The target was a four-helix-bundle protein of the PA2169 family from Pontixanthobacter gangjinensis, possibly one domain of a larger protein. Its partner was a 93-residue minibinder.

Target sequence: MTLKSLADTTFDSVKGYRQASEKAISPKLKQTLAQCADKREATLASLNSELGRIGCDQADGTVAGSAHQMWAEITGLFENGDENAVERVEEGEDYIAEKFETVLKNCDFDAQSKQIVQSAFAEIQAGERLSNQLEEQYD

Starting binder: SGRHEEMQRLFDEAARKLKVIFEEALKEAHEEGDEDVPLDIYLFLKMASKIALKRGLDAQLVIEMFNLVAKYSKDPEMREKAREAARELRASQ

A model of the two together, with the target as the first chain:
């Protein structure tokens, strides 16, 4: 189910932000990433509400989310805590943005679901822009 | 360098573990007619490709995983995208 797949990926994204915040060393970066997690969690709540409206199960994780976590654990040895956290977030934001873009181009939604998905995509695109700025700052 | 070799070992360790996980997931998705899993794995592998190229790492395992996506996806477009990604990554190695 396409809406469910987007919500599941958003669930992974919240988890990714929480983990990146925990691994970051700088108190300011920890706070910024936690705020990003809070915003993404609100986006997830919007997607979950729409899933409920159409009679579908709430979001859960994906195999790719498990892969991102394993990837983060192993690649964390490439960089220090702040550089690693920011790189993983930038990678995650690129991933979810491309997923939403691909699905919006290729799949049909009813009018209400489409509005909610487009609103979620806008928040994700803002997160993608922020993650690029953070990557430049901490690289 | 020693640091580059260590990064390559860690990259390959992650890739070997993921290949097992991804092949199992792709087989199950194939049986169920689920094309969300192939899409998710394809997008993850594009990210892994970018990282390998940026850091000058050997990406043969990523190429192999693209071929697994092509093997198990029932969507002709996904199969072609996965094969193309494998070819492009190989050409860049």
């Amino acid at each position: 189910m396409t809406l469910k797949s987007l919500a599941d990926t958003t669930f992974d994204s919240v988890k990714g932000y929480r983990q990146a915040s925990e691994k970051a060393i700088s108190p300011k970066l920890k706070q910024t990433l936690a705020q990003c997690a809070d915003k993404r969690e609100a986006t997830l709540a919007s997607l979950n509400s729409e899933l409920g409206r159409i009679g579908c199960d709430q979001a859960d994780g994906t195999v790719a989310g498990s892969a991102h976590q394993m990837w983060a654990e192993i690649t964390g040895l490439f960089e220090n805590g702040d550089e690693n956290a920011v790189e993983r977030v930038e990678e995650g934001e690129d991933y979810i943005a491309e997923k939403f873009e691909t699905v919006l181009k290729n799949c049909d939604f009813d009018a209400q679901s489409k509005q909610i998905v487009q609103s979620a995509f806008a928040e994700i695109q803002a997160g993608e822009r922020l993650s690029n700025q953070l990557e430049e700052q901490y690289d | 360098s020693g640091r580059h070799e260590e990064m390559q070992r860690l990259f390959d360790e992650a890739a070997r573990k993921l290949k097992v996980i991804f092949e199992e997931a792709l087989k199950e998705a194939h049986e169920e007619g689920d094309e969300d899993v192939p899409l998710d794995i394809y997008l993850f592998l594009k990210m892994a490709s970018k990282i390998a190229l940026k850091r000058g790492l050997d990406a043969q395992l990523v190429i192999e995983m693209f071929n697994l996506v092509a093997k198990y996806s029932k969507d002709p477009e996904m199969r072609e995208k996965a094969r193309e990604a494998a070819r492009e990554l190989r050409a860049s190695q």

The site was mostly helical. A largely hydrophobic stretch of the target, from Val63 through Met70 and Trp71 to Phe78, lay beside a more polar one that included Glu87, Arg88, Glu91, Tyr95, Glu98 and Lys99. Binder helix 1 rested on the first stretch, while helix 2 reached both. Every structure and binding effect here was computed by a predictive model, with nothing measured. Each trial made one substitution in the current lead, the best binder up to that point.

## Trial 1: position 22

In binder helix 1, p.Phe22Leu was predicted to be neutral. The phenylalanine had rested against target Val63 and Ala67, whereas leucine only grazed Val63. Binder Ala48 meanwhile picked up target Trp71. The full aromatic contact appeared dispensable, but shrinking it brought no advantage, and Phe22 stayed.

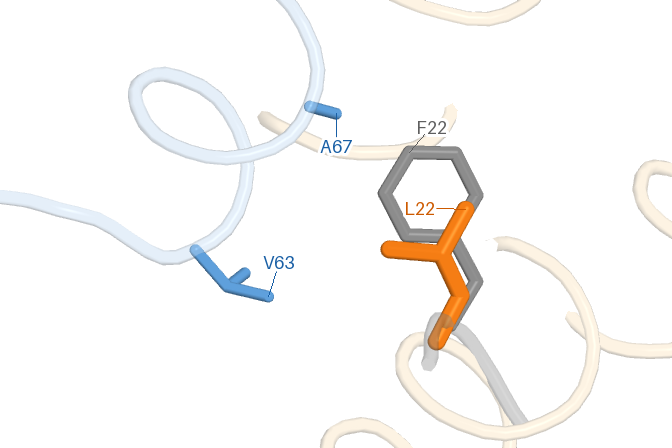
The p.Phe22Leu site with target Val63 and Ala67, showing the old side chain in gray, the new one in orange and target residues in blue. In every panel, a dashed line is a polar contact in that particular model; the description keeps to bonds found in a majority of the models.

## Trial 2: position 37

The prediction for p.Val37Ile, in helix 2, was neutral. Valine had only brushed target Val63, and isoleucine made no consistent contact, while binder Leu39 lost touch with target Lys99. A conservative exchange at such a marginal position probably had little to alter. The current lead was unchanged.

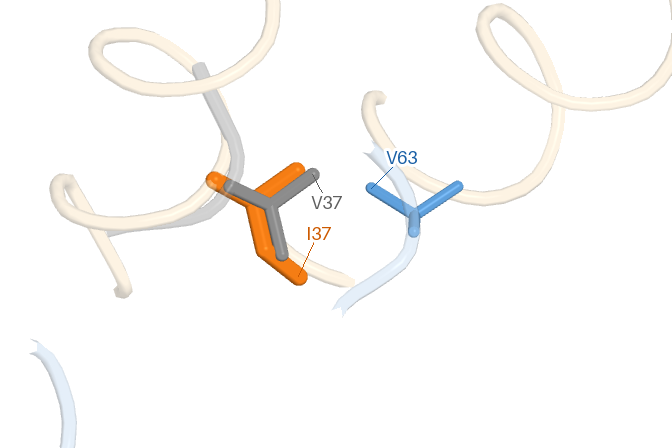
Close-up of p.Val37Ile beside target Val63.

## Trial 3: position 51

Further along helix 2, p.Ile51Glu was predicted to be beneficial. Isoleucine had packed against target Trp71 and Glu91. Glutamate kept the Trp71 contact and formed a salt bridge with target Arg88, although it also sat near the like charges of target Glu79, Glu87 and Glu91.

Glutamate can lay its methylene groups against a ring while pointing its charge outward, which may have suited this boundary between hydrophobic and polar surfaces. The variant became the current lead.

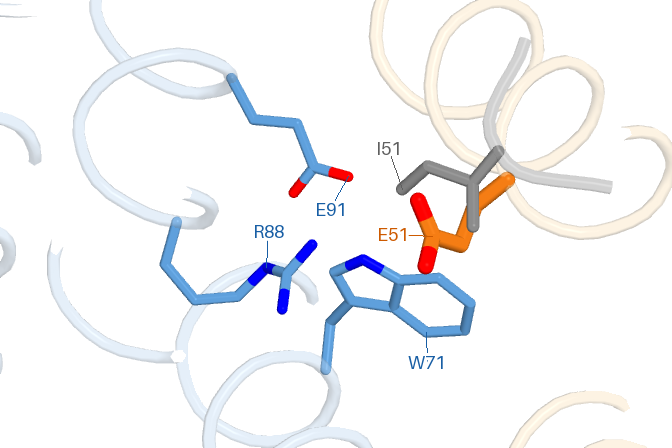
Close-up of p.Ile51Glu with target Trp71, Arg88 and Glu91.

## Trial 4: position 11

The helix 1 substitution p.Phe11Arg was predicted to be deleterious. Phenylalanine had packed against target Trp71, but arginine left that ring and barely reached target Ile74. Binder Lys17 also lost target Met70, Arg55 lost target Phe78, and the bridge from Glu51 to target Arg88 disappeared. A flexible, charged side chain was apparently a poor replacement for a ring on this hydrophobic patch, and Phe11 was retained.

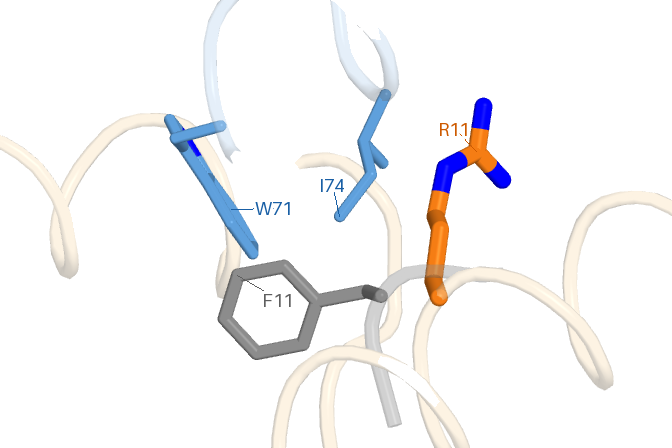
Target Trp71 and Ile74 shown alongside p.Phe11Arg.

## Trial 5: position 40

With p.Asp40Arg, in helix 2, the predicted effect was strongly deleterious. Aspartate had formed a salt bridge with target Lys99, and the residue also had a backbone hydrogen bond with target Tyr95. The arginine variant could not be placed on the target with confidence, so its contacts could not be interpreted. Putting a long, positive side chain next to a lysine was a plausible cause. Asp40 stayed.

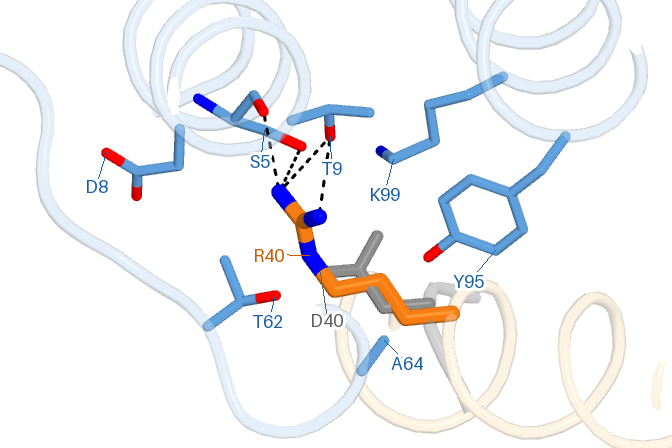
Close-up of p.Asp40Arg with target Ser5, Asp8, Thr9, Thr62, Ala64, Tyr95 and Lys99.

## Trial 6: position 81

In helix 4, p.Lys81Ala was predicted to be beneficial. Neither side chain made steady contact with the target. Elsewhere, binder Asp40 gained packing against target Thr62, and Ala14 lost its packing against target Ile74. These shifts did not explain the result. Alanine favors helices, so an indirect effect on the binder's fold was conceivable. Ala81 joined Glu51 in the current lead.

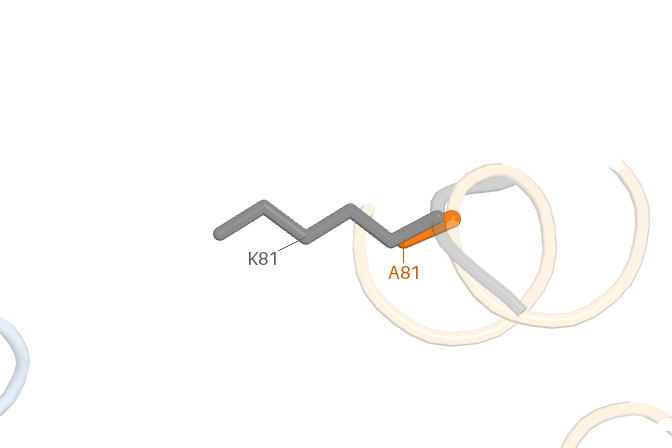
Close-up of p.Lys81Ala, with no target residue near enough to be drawn.

## Trial 7: position 39

Back in helix 2, p.Leu39Ile was predicted to be deleterious. Leucine had lain against target Lys99 and Thr102, while isoleucine held neither contact. The two have the same volume, but isoleucine branches closer to the backbone and presumably could not present its bulk in the same place. Leu39 was kept.

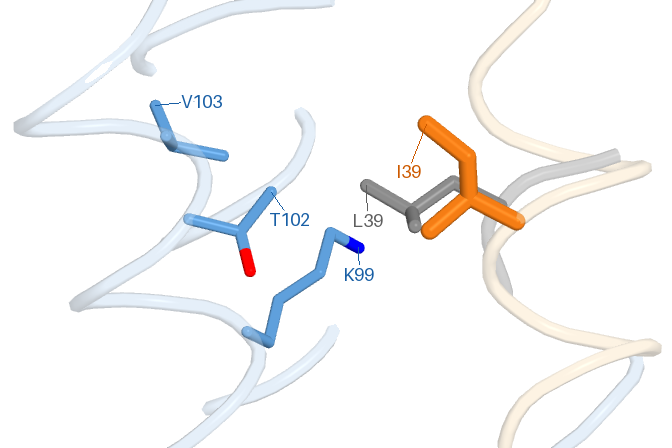
The p.Leu39Ile site with target Lys99, Thr102 and Val103.

## Trial 8: position 40

A strongly deleterious effect was predicted for p.Asp40Leu. Leucine preserved the packing against target Thr62 and touched target Lys99, but both the salt bridge and the backbone hydrogen bond with target Tyr95 were gone. Binder Asp36 also lost target Ser5, although Leu10 gained target Leu77.

Leucine has roughly the shape of aspartate without its charge. Together with the arginine result, this suggested that the position depended on its carboxylate, and the substitution was discarded.

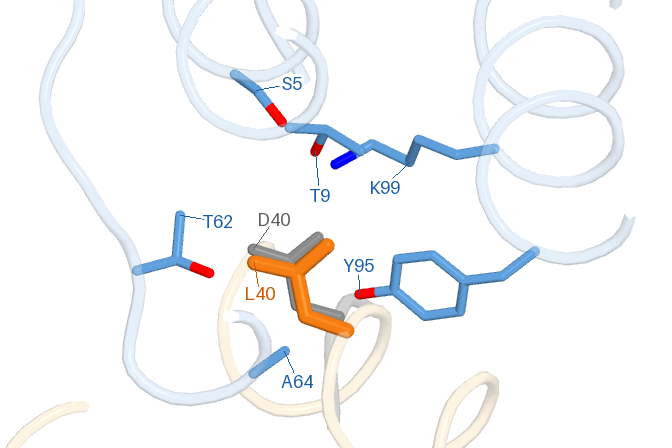
Close-up of p.Asp40Leu among target Ser5, Thr9, Thr62, Ala64, Tyr95 and Lys99.

## Trial 9: position 43

One helical turn further on, p.Leu43Asp was predicted to be strongly deleterious. Leucine had packed against target Tyr95, Glu98 and Lys99, and aspartate retained only Tyr95. Nearby, binder Asp36, Leu39 and Asp40 lost their packing against target Ser5, Lys99 and Thr62, respectively. A new hydrogen bond from Asp40 to target Tyr95 and some added helix 1 packing did not compensate.

Charged residues such as lysine and glutamate have hydrocarbon stems, which leucine probably covered better than a short, polar side chain could. Leu43 remained.

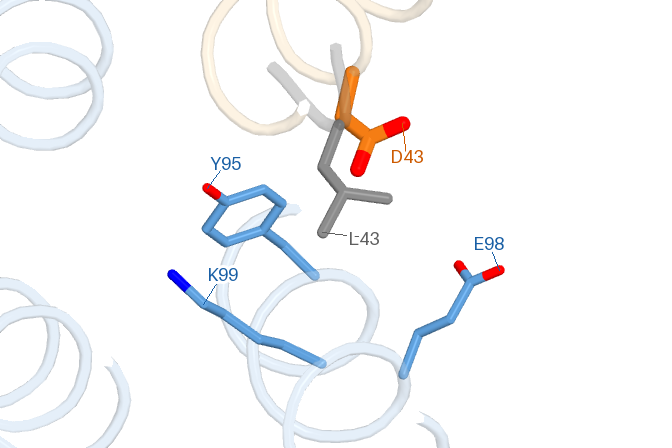
Close-up of p.Leu43Asp facing target Tyr95, Glu98 and Lys99.

## Trial 10: position 43

At the same position, p.Leu43Tyr was predicted to be deleterious, though less severely. Tyrosine kept target Tyr95 and Glu98 and added a hydrogen bond to Glu98, but it lost target Lys99. Binder Asp36, Leu39 and Asp40 gave up the same packing as in the aspartate variant. Both replacements therefore seemed to disturb a local fit that leucine supported, and the current lead stood.

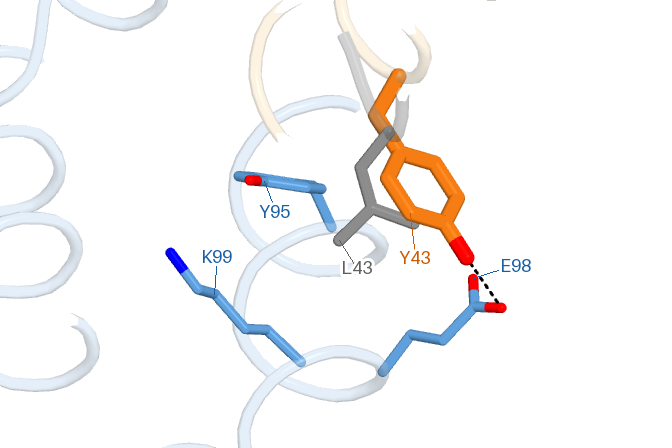
Target Tyr95, Glu98 and Lys99 shown around p.Leu43Tyr.

## Trial 11: position 36

The helix 2 substitution p.Asp36Glu was predicted to be strongly deleterious. Aspartate had packed against target Ser5, and glutamate kept that contact while adding a hydrogen bond to it. Binder Leu10 and Ala14 also gained packing against target Leu77 and Ile74, respectively. The contacts offered no explanation for so large a setback, though the extra methylene may have been awkward to accommodate. Asp36 was retained.

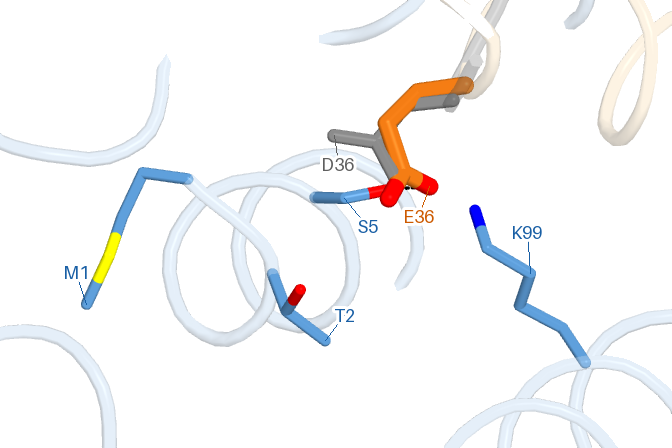
Close-up of p.Asp36Glu with target Met1, Thr2, Ser5 and Lys99.

## Trial 12: position 21

For p.Ile21Trp, in helix 1, the prediction was deleterious. Isoleucine had only skimmed target Val63. Tryptophan packed against target Met70 instead, and binder Ala14 gained Met70 as well. The added contacts did not account for the decline, but the bulky ring may have been hard to fit at this spot. Ile21 stayed.

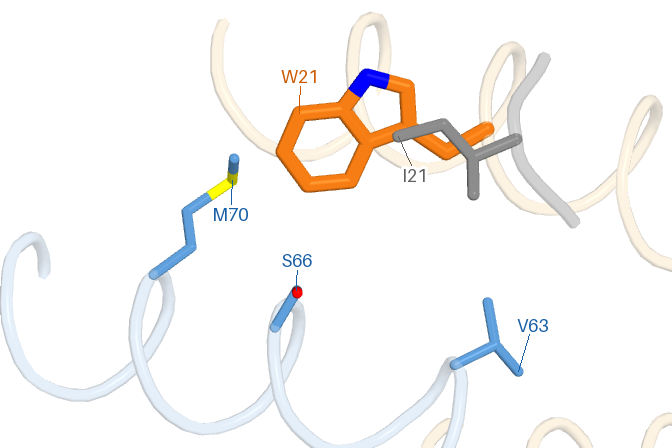
The p.Ile21Trp site with target Val63, Ser66 and Met70.

## Trial 13: position 6

Near the start of helix 1, p.Glu6Leu was predicted to be beneficial. Both side chains packed against target Phe78, so the partner stayed the same while the chemistry changed. Leucine offered the ring a nonpolar surface and likely avoided the cost of partly burying a charge. Binder Leu10 gained target Ile74, while Asp40 lost target Thr62. Leu6 was carried into the current lead alongside Glu51 and Ala81.

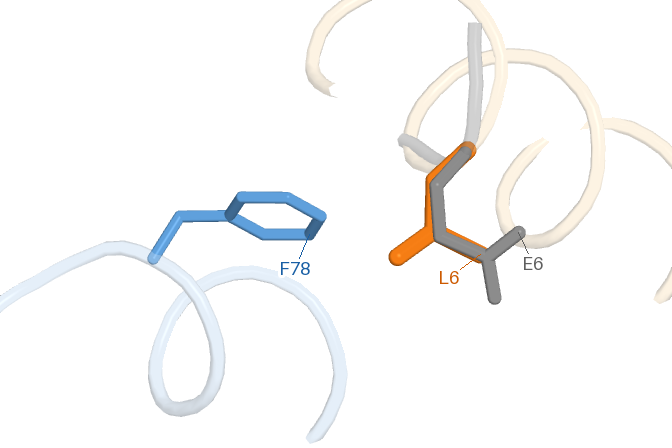
Close-up of p.Glu6Leu against target Phe78.

## Trial 14: position 41

In helix 2, p.Ile41Phe was predicted to be deleterious. Isoleucine had packed against target Val63, and phenylalanine extended this to Ala64. Binder Phe44 and Met47 gained target Trp71 and His68, respectively, but Glu51 moved close to the like charge of target Glu87. Along helix 1, Leu6 lost target Phe78, Leu10 lost target Ile74, and Phe22 lost target Val63. The larger ring may have improved its own packing at the expense of that helix. Ile41 was kept.

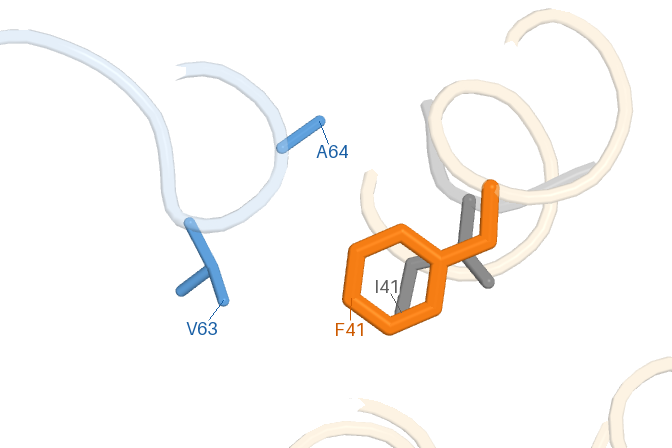
Close-up of p.Ile41Phe with target Val63 and Ala64.

## Trial 15: position 10

Shortening a helix 1 side chain with p.Leu10Ala was predicted to be deleterious. Leucine had spanned target Ile74 and Phe78, whereas alanine reached only Ile74. Binder Arg55 also lost target Trp71. New packing by binder Ala14, Asp40 and Phe44 did not make up the difference, which suggested that covering Phe78 mattered. The current lead kept Leu10.

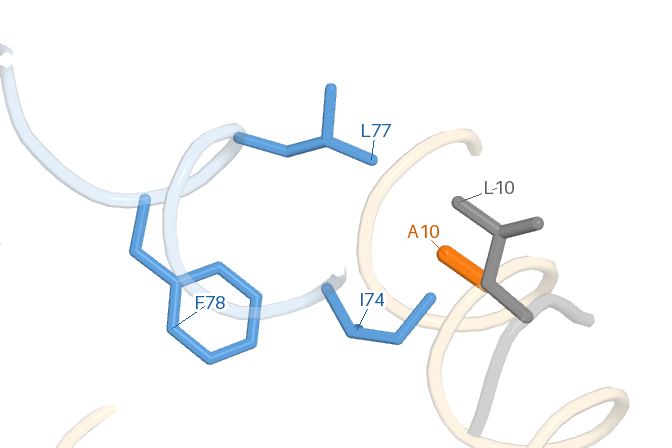
Target Ile74, Leu77 and Phe78 shown beside p.Leu10Ala.

## Trial 16: position 40

The effect of p.Asp40Trp was predicted to be strongly deleterious. Tryptophan packed against target Tyr95, but lost the backbone hydrogen bond with it and the salt bridge to target Lys99. Binder Leu6 and Leu10 also came away from the target's Ile74 and Phe78 patch, and a new bridge from binder Lys54 to target Glu87 did not rescue the design. Like arginine and leucine, tryptophan lacked the negative charge that this position appeared to need. Asp40 remained.

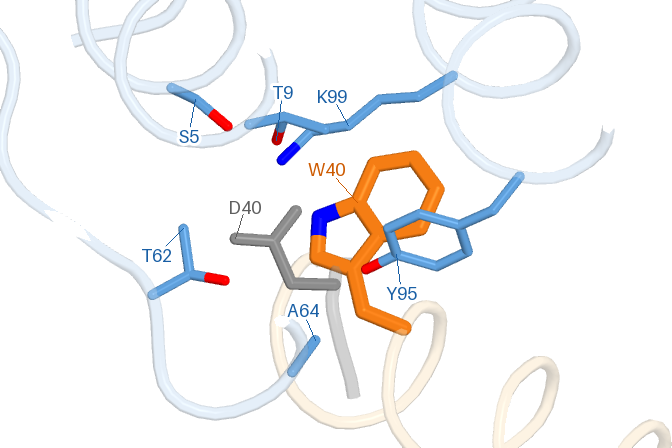
Close-up of p.Asp40Trp with target Ser5, Thr9, Thr62, Ala64, Tyr95 and Lys99.

## Trial 17: position 14

In helix 1, p.Ala14Val was predicted to be neutral. Alanine had made only glancing contact with target Met70 and Ile74, while valine packed against both. Valine's weaker preference for helices may have offset the added packing, and the substitution was not carried forward.

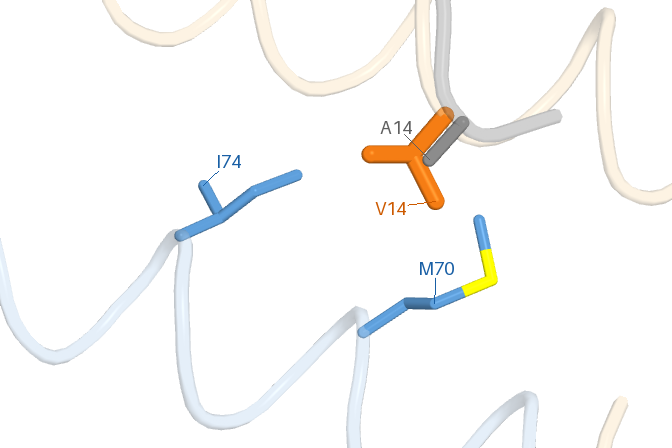
The p.Ala14Val site with target Met70 and Ile74.

## The resulting design

The best design overall came from trial 13 and carried p.Glu6Leu, p.Ile51Glu and p.Lys81Ala. It was predicted to bind far better than the starting design, with a confidently modelled interface.

Final binder: SGRHELMQRLFDEAARKLKVIFEEALKEAHEEGDEDVPLDIYLFLKMASKEALKRGLDAQLVIEMFNLVAKYSKDPEMREAAREAARELRASQ

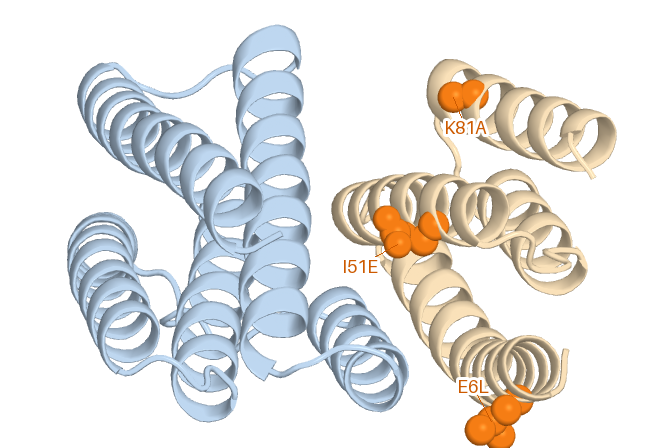
The whole final complex, with the target in pale blue, the binder in pale orange and the side chains that differ from the start as orange spheres.

## What the target wanted

On the target's hydrophobic stretch, the predictions favored nonpolar side chains: binder Leu6 and Leu10 against target Phe78, Phe11 against target Trp71, and Ile41 against target Val63. Binder Met7, Leu18, Phe44 and Met47 also contributed packing, but were never varied.

Around target Lys99, the predictions favored a precise combination of charge and shape. Binder Asp40 supplied the salt bridge, Leu39 and Leu43 packed against the surrounding helix, and the short Asp36 lay against target Ser5. Glutamate was preferred to isoleucine at binder position 51, although its bridge to target Arg88 was absent from the final model and may not have been the reason. Alanine was favored at position 81 without touching the target.

The changes to avoid, by these predictions, were removing the charge at position 40, lengthening Asp36, reshaping Leu39 or Leu43, trimming Leu10, putting arginine at position 11, and adding large rings at positions 21 or 41. Positions 14, 22 and 37 tolerated modest hydrophobic exchanges. An extra hydrogen bond or packing contact was, by itself, an unreliable sign of better predicted binding.